The target was a DUF2147 domain-containing protein from a Bacteroidota bacterium, possibly a single domain of the full protein. Its site lay mainly on β-strands, bordered by loops and by R95 in a helix, and mixed hydrophobic side chains with charged ones. The binder was a 122-residue nanobody that met this surface through all three CDRs and part of its framework.

Target sequence: MKSQRLIGILFILMAGKGVPAQSIEGVWKGTSSCQIKSSPCRDEIVVYHISKDSTGKSYEVIANKMVEGKEEHMGTLNFTYDDKQKVFVSVDSARNARWDFKLTGNAMKGTLMYKGDLYRLVDVKKEN

Starting nanobody: QVQLQESGGGLVQAGGSLRLSCAAAGRTSSIYFMGWFRQAPGKEREFVGTMSWNGRELYYADSVKGRFIISRDNAKNTVYLQMNSLKPEDTAVYYCAAIGLYGFILVPEVYWGQGTQVTVSS

Folding the sequences together gives this model.
Amino acid sequence: MKSQRLIGILFILMAGKGVPAQSIEGVWKGTSSCQIKSSPCRDEIVVYHISKDSTGKSYEVIANKMVEGKEEHMGTLNFTYDDKQKVFVSVDSARNARWDFKLTGNAMKGTLMYKGDLYRLVDVKKEN
Amino acid sequence: QVQLQESGGGLVQAGGSLRLSCAAAGRTSSIYFMGWFRQAPGKEREFVGTMSWNGRELYYADSVKGRFIISRDNAKNTVYLQMNSLKPEDTAVYYCAAIGLYGFILVPEVYWGQGTQVTVSS
């Protein structure tokens, strides 16, 4: 048996051990700016707790905001991450709504589009 | 769905007071904010004030601060707008609004009442 086959197997395994460019699990904090002045929407300091869901193929986001120094739960989102394009997406077709986040290093910048309008601009950074 | 019913509008002299009520019915457990908007003739609808369902967040437009007071009675699913020191420029149709958050999806759903007329005479 040629040593190249064993080396090739080891390179494949070592390539699989390469450091991921970015882990998206963890805690992200920053701002969510309201873009619709004719609604009760207001600017928020947000904290997102991101973990893989039970399938391992998408992410559960527990979305909180800061109120008087404490986290208040706002809701939970499911996101699909496209690692090749570094795009993090949650779509609700029934409500014509789409969260769209672009991951750059330890930062995510994103939007909420709601019924065709830009509703929020989001800028968060990873804390852990 | 959420249904909103305003009451308490009418005609009042400048310097007077009115109290508006807005009762919510239906799937009220999804409501996160309730509040008030108004629309004067020939103008766009404008923000008056809003309160979060837990009462910890309260916002007013600058034009009404110190004169208008939002309060709530969660047992009755009702928000109130106490309007004091009314001026002719407060004349408008006042709309109750609620924002619900659907199923923890963080997608806003805005519900509007039918509006109640407030007329402030000089």

Residues were numbered sequentially along each chain, not by an antibody scheme. All structures and binding effects here came from computation, not experiment. Each mutant carried replacements in the nanobody and was compared with the template, the best design up to that point.

## Mutant 1

Y32M in CDR1, R56L in CDR2 and L106I in CDR3 together ranked lower than the starting design. In the template, Y32 hydrogen-bonded to target E72, R56 formed a salt bridge with target E68, and L106 lay against target A63, M74, G75 and L77. The mutant could not be placed reliably, so lost polar bonds could not be separated from altered packing.

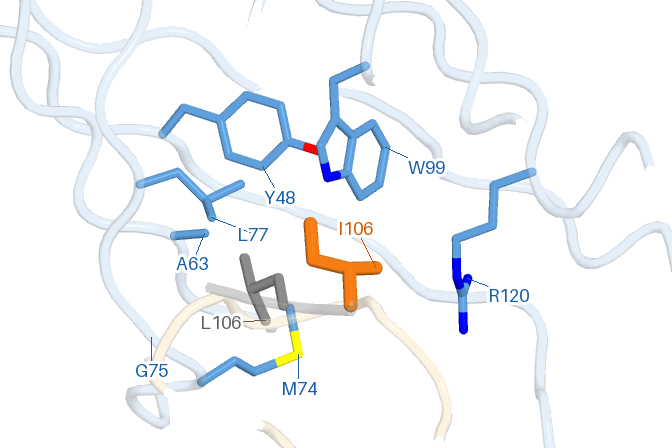
L106I near target A63, M74, G75 and L77, with the old side chain gray, the new one orange and target residues blue. Throughout, dashed lines are the polar contacts of just the one model drawn; the text goes by what most predictions agree on, which may be fewer bonds.

## Mutant 2

The CDR3 pair L101F and P108I scored below the template. L101 had only grazed target M74, while P108 rested on target Y114 and Y119 and hydrogen-bonded to Y114 through its backbone. Losing proline may have loosened the loop, but no dependable pose emerged to support this.

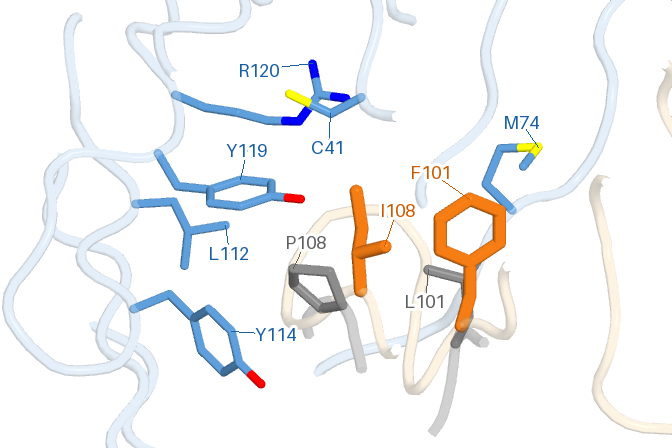
P108I and L101F near target C41, M74, Y114 and Y119.

## Mutant 3

Combining Y32W, R56S and the CDR3 replacement E109Q was predicted to weaken binding. It removed the hydroxyl of Y32 and the charges with which R56 and E109 had paired with target E68 and K115. These losses were plausible causes, though the binding mode was uncertain.

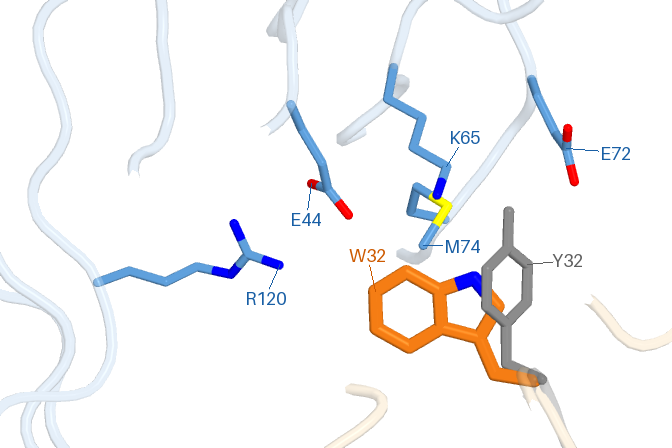
Y32W laid onto the template's pose, near target K65, E72 and M74.

## Mutant 4

With E57A in CDR2 and L106Y, the design ranked lower. Alanine could not keep the salt bridge from E57 to target K65, and tyrosine brought bulk and a hydroxyl to the leucine's hydrophobic seat. Without a trustworthy pose, neither could be singled out.

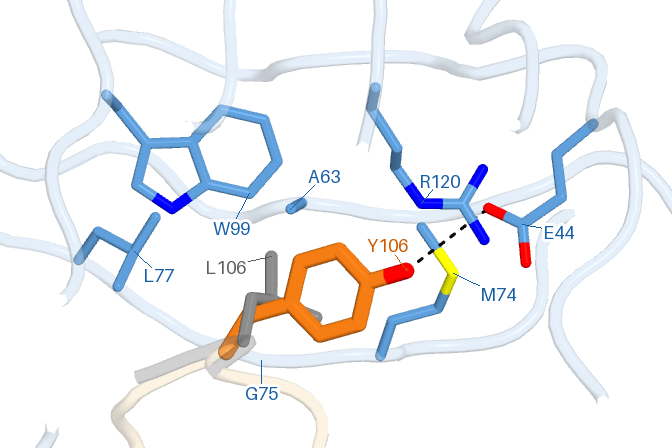
L106Y near target A63, M74, G75 and L77.

## Mutant 5

F104A in CDR3 scored about level with the template, which was kept. The phenylalanine had lain against target G75, whereas alanine made no lasting contact. The ring apparently contributed little.

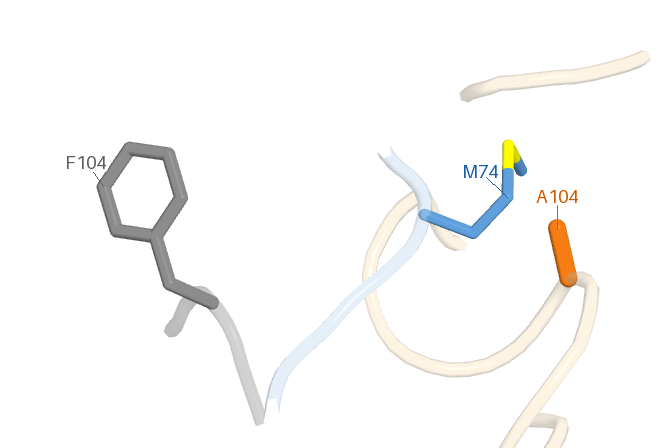
F104A near target M74, with the old binder laid onto the new pose.

## Mutant 6

P108W alone ranked far higher and became the template. Where proline had touched target Y114 and Y119, tryptophan lay against P40, C41 and M74, and its backbone hydrogen-bonded to Y119. Nanobody I105 also gained packing with target R95 and A97 and a backbone hydrogen bond to W99. The broad indole probably filled a hydrophobic space and helped seat the rest of CDR3.

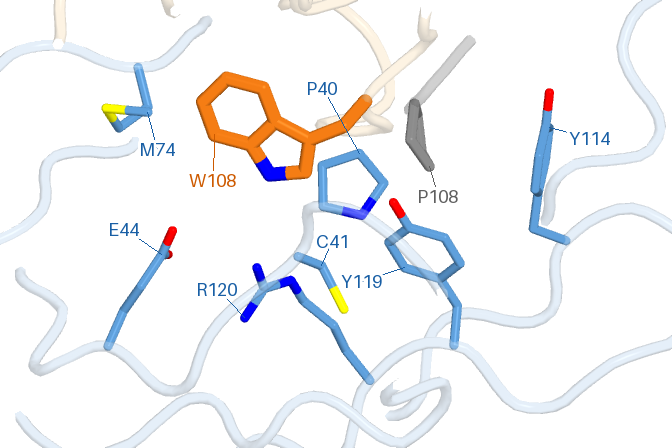
P108W among target P40, C41, M74, Y114 and Y119.

## Mutant 7

E57I and Y59E in CDR2, with I99V in CDR3, scored far below the template. Position 57 lost its salt bridge to target K65 and its contact with V67, and position 59 left target R42. Valine still reached target P40, so the CDR2 losses seemed the likelier cause, and a new salt bridge from nanobody E109 to target R95 did not compensate.

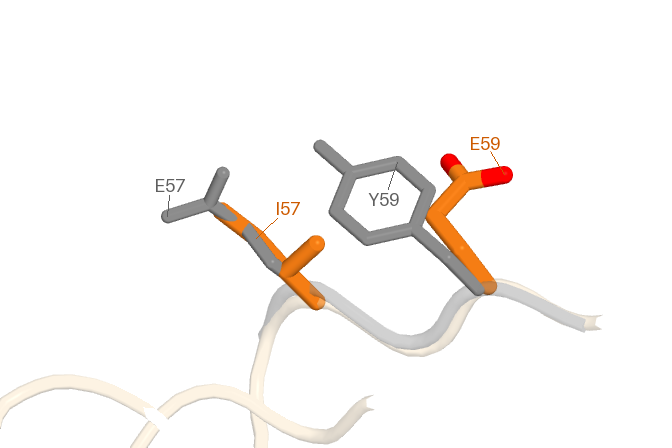
E57I and Y59E, with the old binder laid onto the new pose and no target residue close enough to draw.

## Mutant 8

The CDR3 replacements G103S and F104L were predicted to strengthen binding and were carried forward. G103 had made a backbone hydrogen bond with target T76, and F104 had leaned on target R95; both new residues only brushed the strand around T76. Framework F37 gained contact with target S39 and P40, but other contacts were lost, leaving the improvement without a clear explanation.

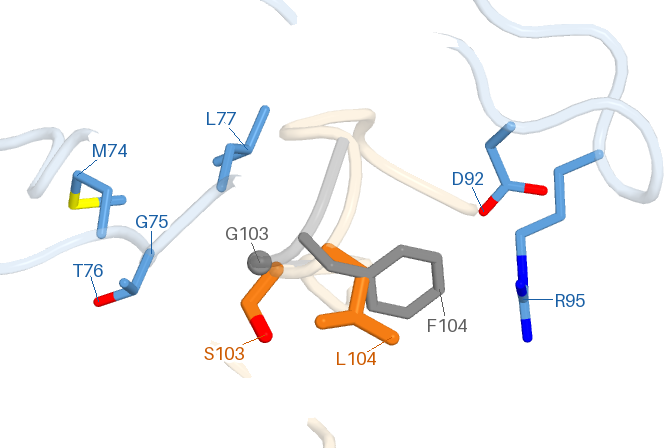
G103S and F104L near target G75, T76, L77 and R95.

## Mutant 9

E57D with L106Q ranked far lower. The shorter aspartate no longer held target K65. L106 had nestled against target M74, L77 and W99, whereas glutamine, in a different pose, hydrogen-bonded to E44, R120 and the R42 backbone. These bonds apparently could not make up for the hydrophobic packing and the salt bridge.

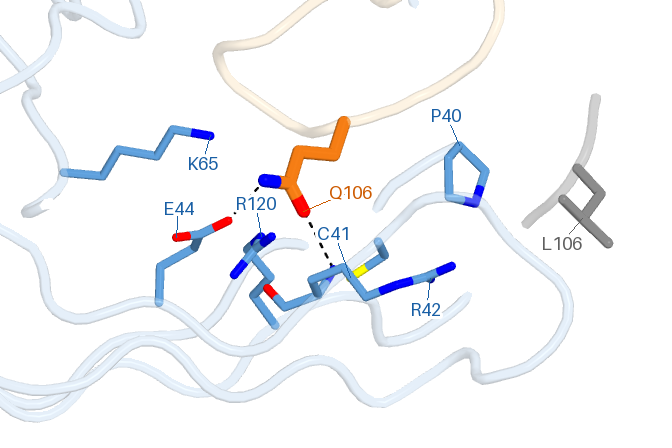
L106Q near target C41, R42, E44 and R120, with the old binder laid onto the new pose.

## Mutant 10

On its own, I105W in CDR3 was predicted to weaken binding greatly. Isoleucine had fitted among target D92, R95, A97 and Y114. Tryptophan reached S90 and V91 and hydrogen-bonded to D92, but gave up R95, Y114 and the backbone bond to W99. It was probably too large to let the loop lie as before.

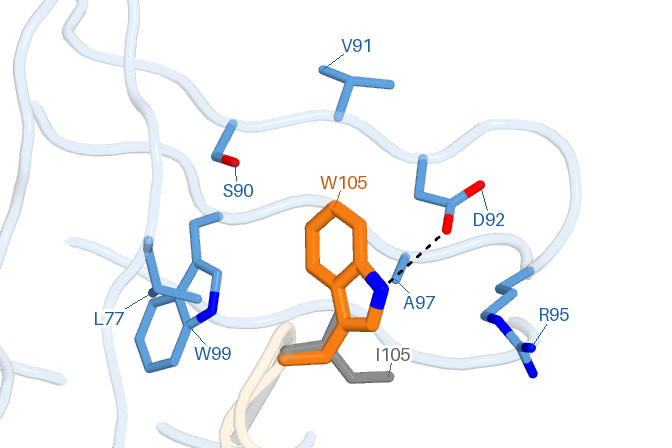
I105W near target S90, V91, D92, R95, A97 and W99.

## Mutant 11

W53S in CDR2, with G100L and Y102R in CDR3, scored above the template and replaced it. Positions 53 and 100 had no stable target contact before or after. Y102 had hydrogen-bonded to target R95; arginine still lay against R95, despite their like charges, and bonded to target Y114, while nanobody E109 lost its own bond there. The contacts did not reveal which replacement helped.

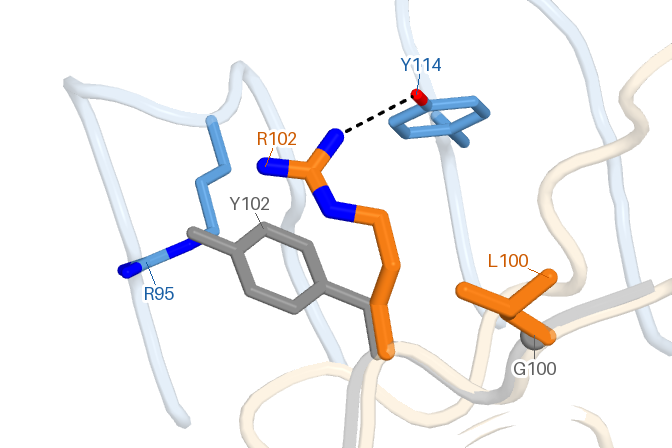
Y102R and G100L near target R95 and Y114.

## Mutant 12

Y32R left predicted binding about unchanged and was not adopted. Tyrosine's hydrogen bond to target E72 and packing on M74 gave way to a salt bridge with E72, apparently an even trade.

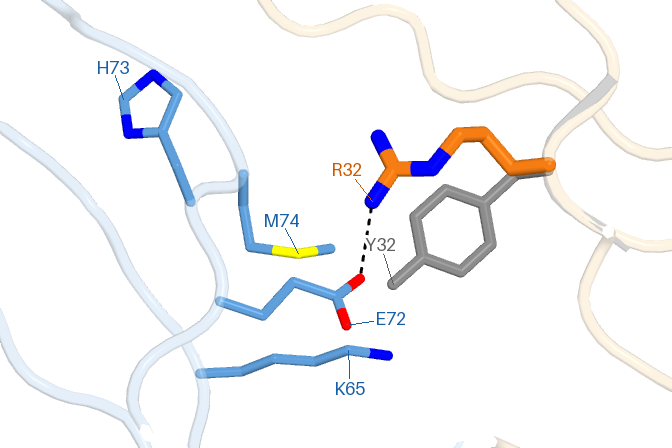
Y32R near target K65, E72 and M74.

## Mutant 13

Together, R102G, I105G and W108E ranked far lower. Positions 102 and 108 lost their hold on the target, and G105 merely skimmed target M74 and Y119. The pose shifted, and nanobody Y32, L101 and L106 all left M74. Stripping so much nonpolar surface from CDR3 probably unseated it.

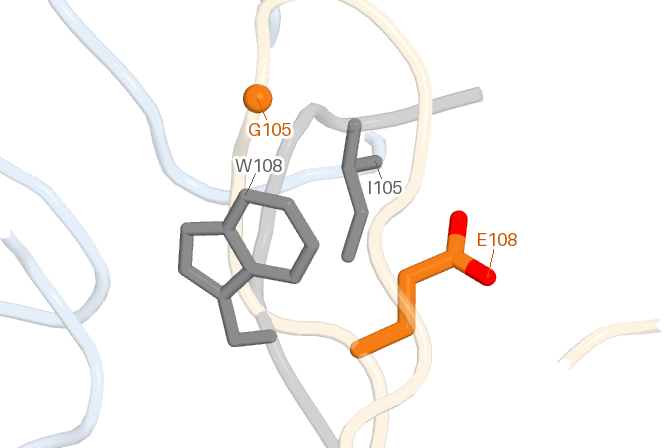
I105G and W108E, with the old binder laid onto the new pose and no target residue close enough to draw.

## Mutant 14

F33L in CDR1 with I99R scored far below the template. Position 33 lost only a glancing contact with target K65. Arginine kept isoleucine's contact with target P40 and hydrogen-bonded to its backbone, but brought positive charge close to target R42. Repulsion was one possible cause, though F33 may also have supported the nanobody's loops.

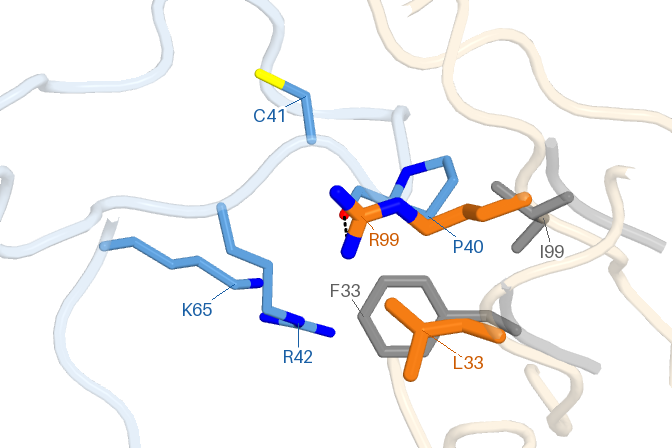
I99R and F33L near target P40, R42 and K65.

## Mutant 15

The pair Y32I and E57W was predicted to weaken binding sharply. Isoleucine held neither target E72 nor M74, and tryptophan exchanged the K65 salt bridge for contact with target E68. Framework F37 and F47 also lost touch with target S39 and R42, respectively, suggesting a wider loosening.

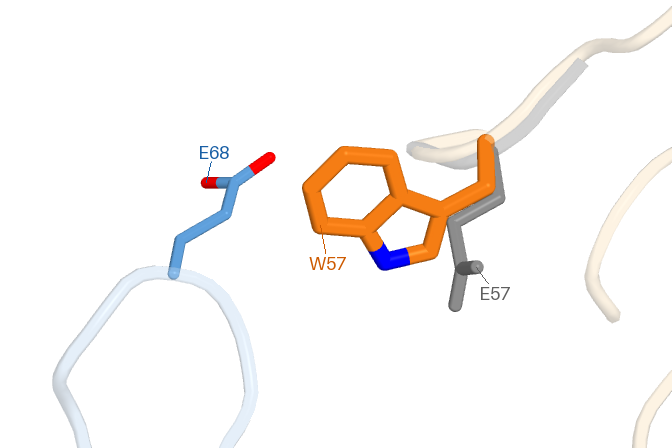
E57W beside target E68, with the old binder laid onto the new pose.

## Mutant 16

I99V with R102D ranked higher, and both entered the template. Valine preserved the contact with target P40. Aspartate gave up the bond to target Y114 but turned a like-charge encounter with R95 into a salt bridge, and nanobody Y59 regained target R42. The charge reversal was the likelier reason, although it was not tested alone.

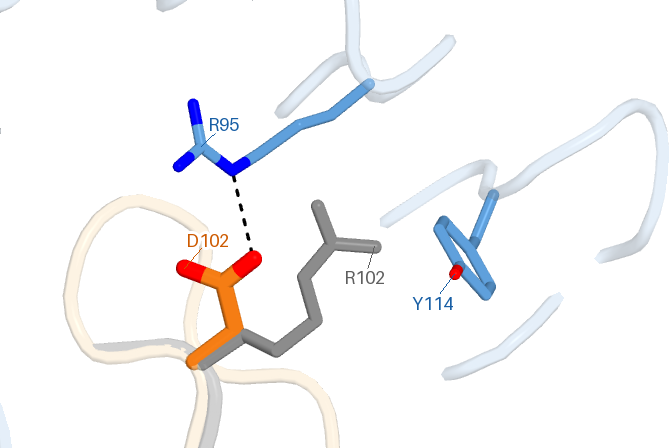
R102D near target R95 and Y114.

## Mutant 17

Y59D with W108A scored far below the template. D59 formed a salt bridge with target R42, where tyrosine had packed. A108 kept the backbone bond to target Y119 but lost P40, C41 and M74, and nanobody Y32 slipped off target E72 and M74. Given the earlier effect of P108W, the missing indole probably mattered most.

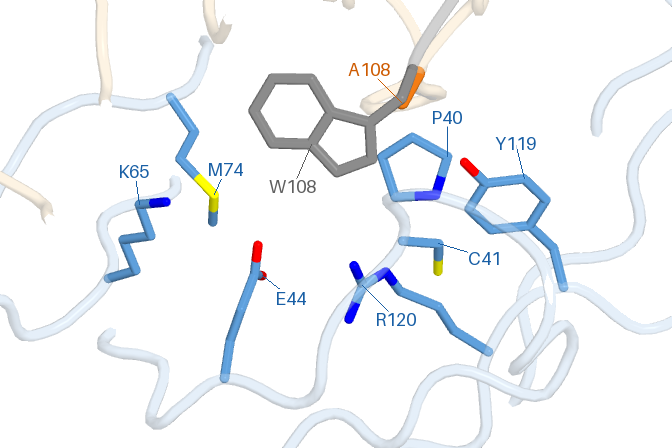
W108A near target P40, C41, M74 and Y119.

## Mutant 18

I105L ranked about the same, and the template stayed. Leucine retained target D92, R95 and A97 and the backbone bond to W99. It lost target Y114, and nanobody D102 and L104 stopped packing against R95, at little apparent cost.

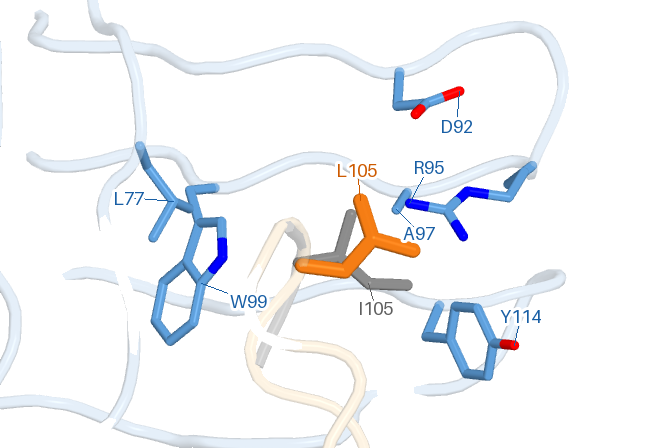
I105L among target D92, R95, A97, W99 and Y114.

## The final design and what the target favored

Mutant 16 was the best overall, ranking far higher than the start, with a confidently predicted interface. It carried W53S, I99V, G100L, Y102D, G103S, F104L and P108W.

Final nanobody: QVQLQESGGGLVQAGGSLRLSCAAAGRTSSIYFMGWFRQAPGKEREFVGTMSSNGRELYYADSVKGRFIISRDNAKNTVYLQMNSLKPEDTAVYYCAAVLLDSLILVWEVYWGQGTQVTVSS

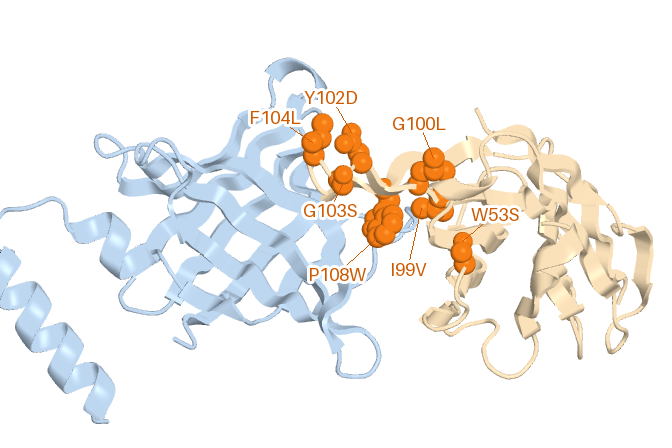
The final complex, with the target pale blue, the nanobody pale orange and side chains that differ from the start as orange spheres.

The predictions favored a largely hydrophobic CDR3. The clearest preference was tryptophan at 108, against target P40, C41 and M74. Position 105 suited a medium aliphatic residue, isoleucine or leucine, near target A97, with its backbone bonded to W99. Leucine at 106 covered target M74, L77 and W99, and valine or isoleucine at 99 met target P40, as did framework F37.

Around this core, the predictions favored aspartate at 102 opposite target R95, glutamate at 57 reaching K65, tyrosine at 59 against R42, and tyrosine or arginine at 32 bonding to E72. Most of these preferences, like those at 99 and 106, were inferred from combined replacements.

Tryptophan at 105 was the clearest thing to avoid. Mutants also ranked lower when they put alanine, isoleucine or glutamate at 108, placed arginine at 99, or replaced E57 or L106, even when new polar bonds formed.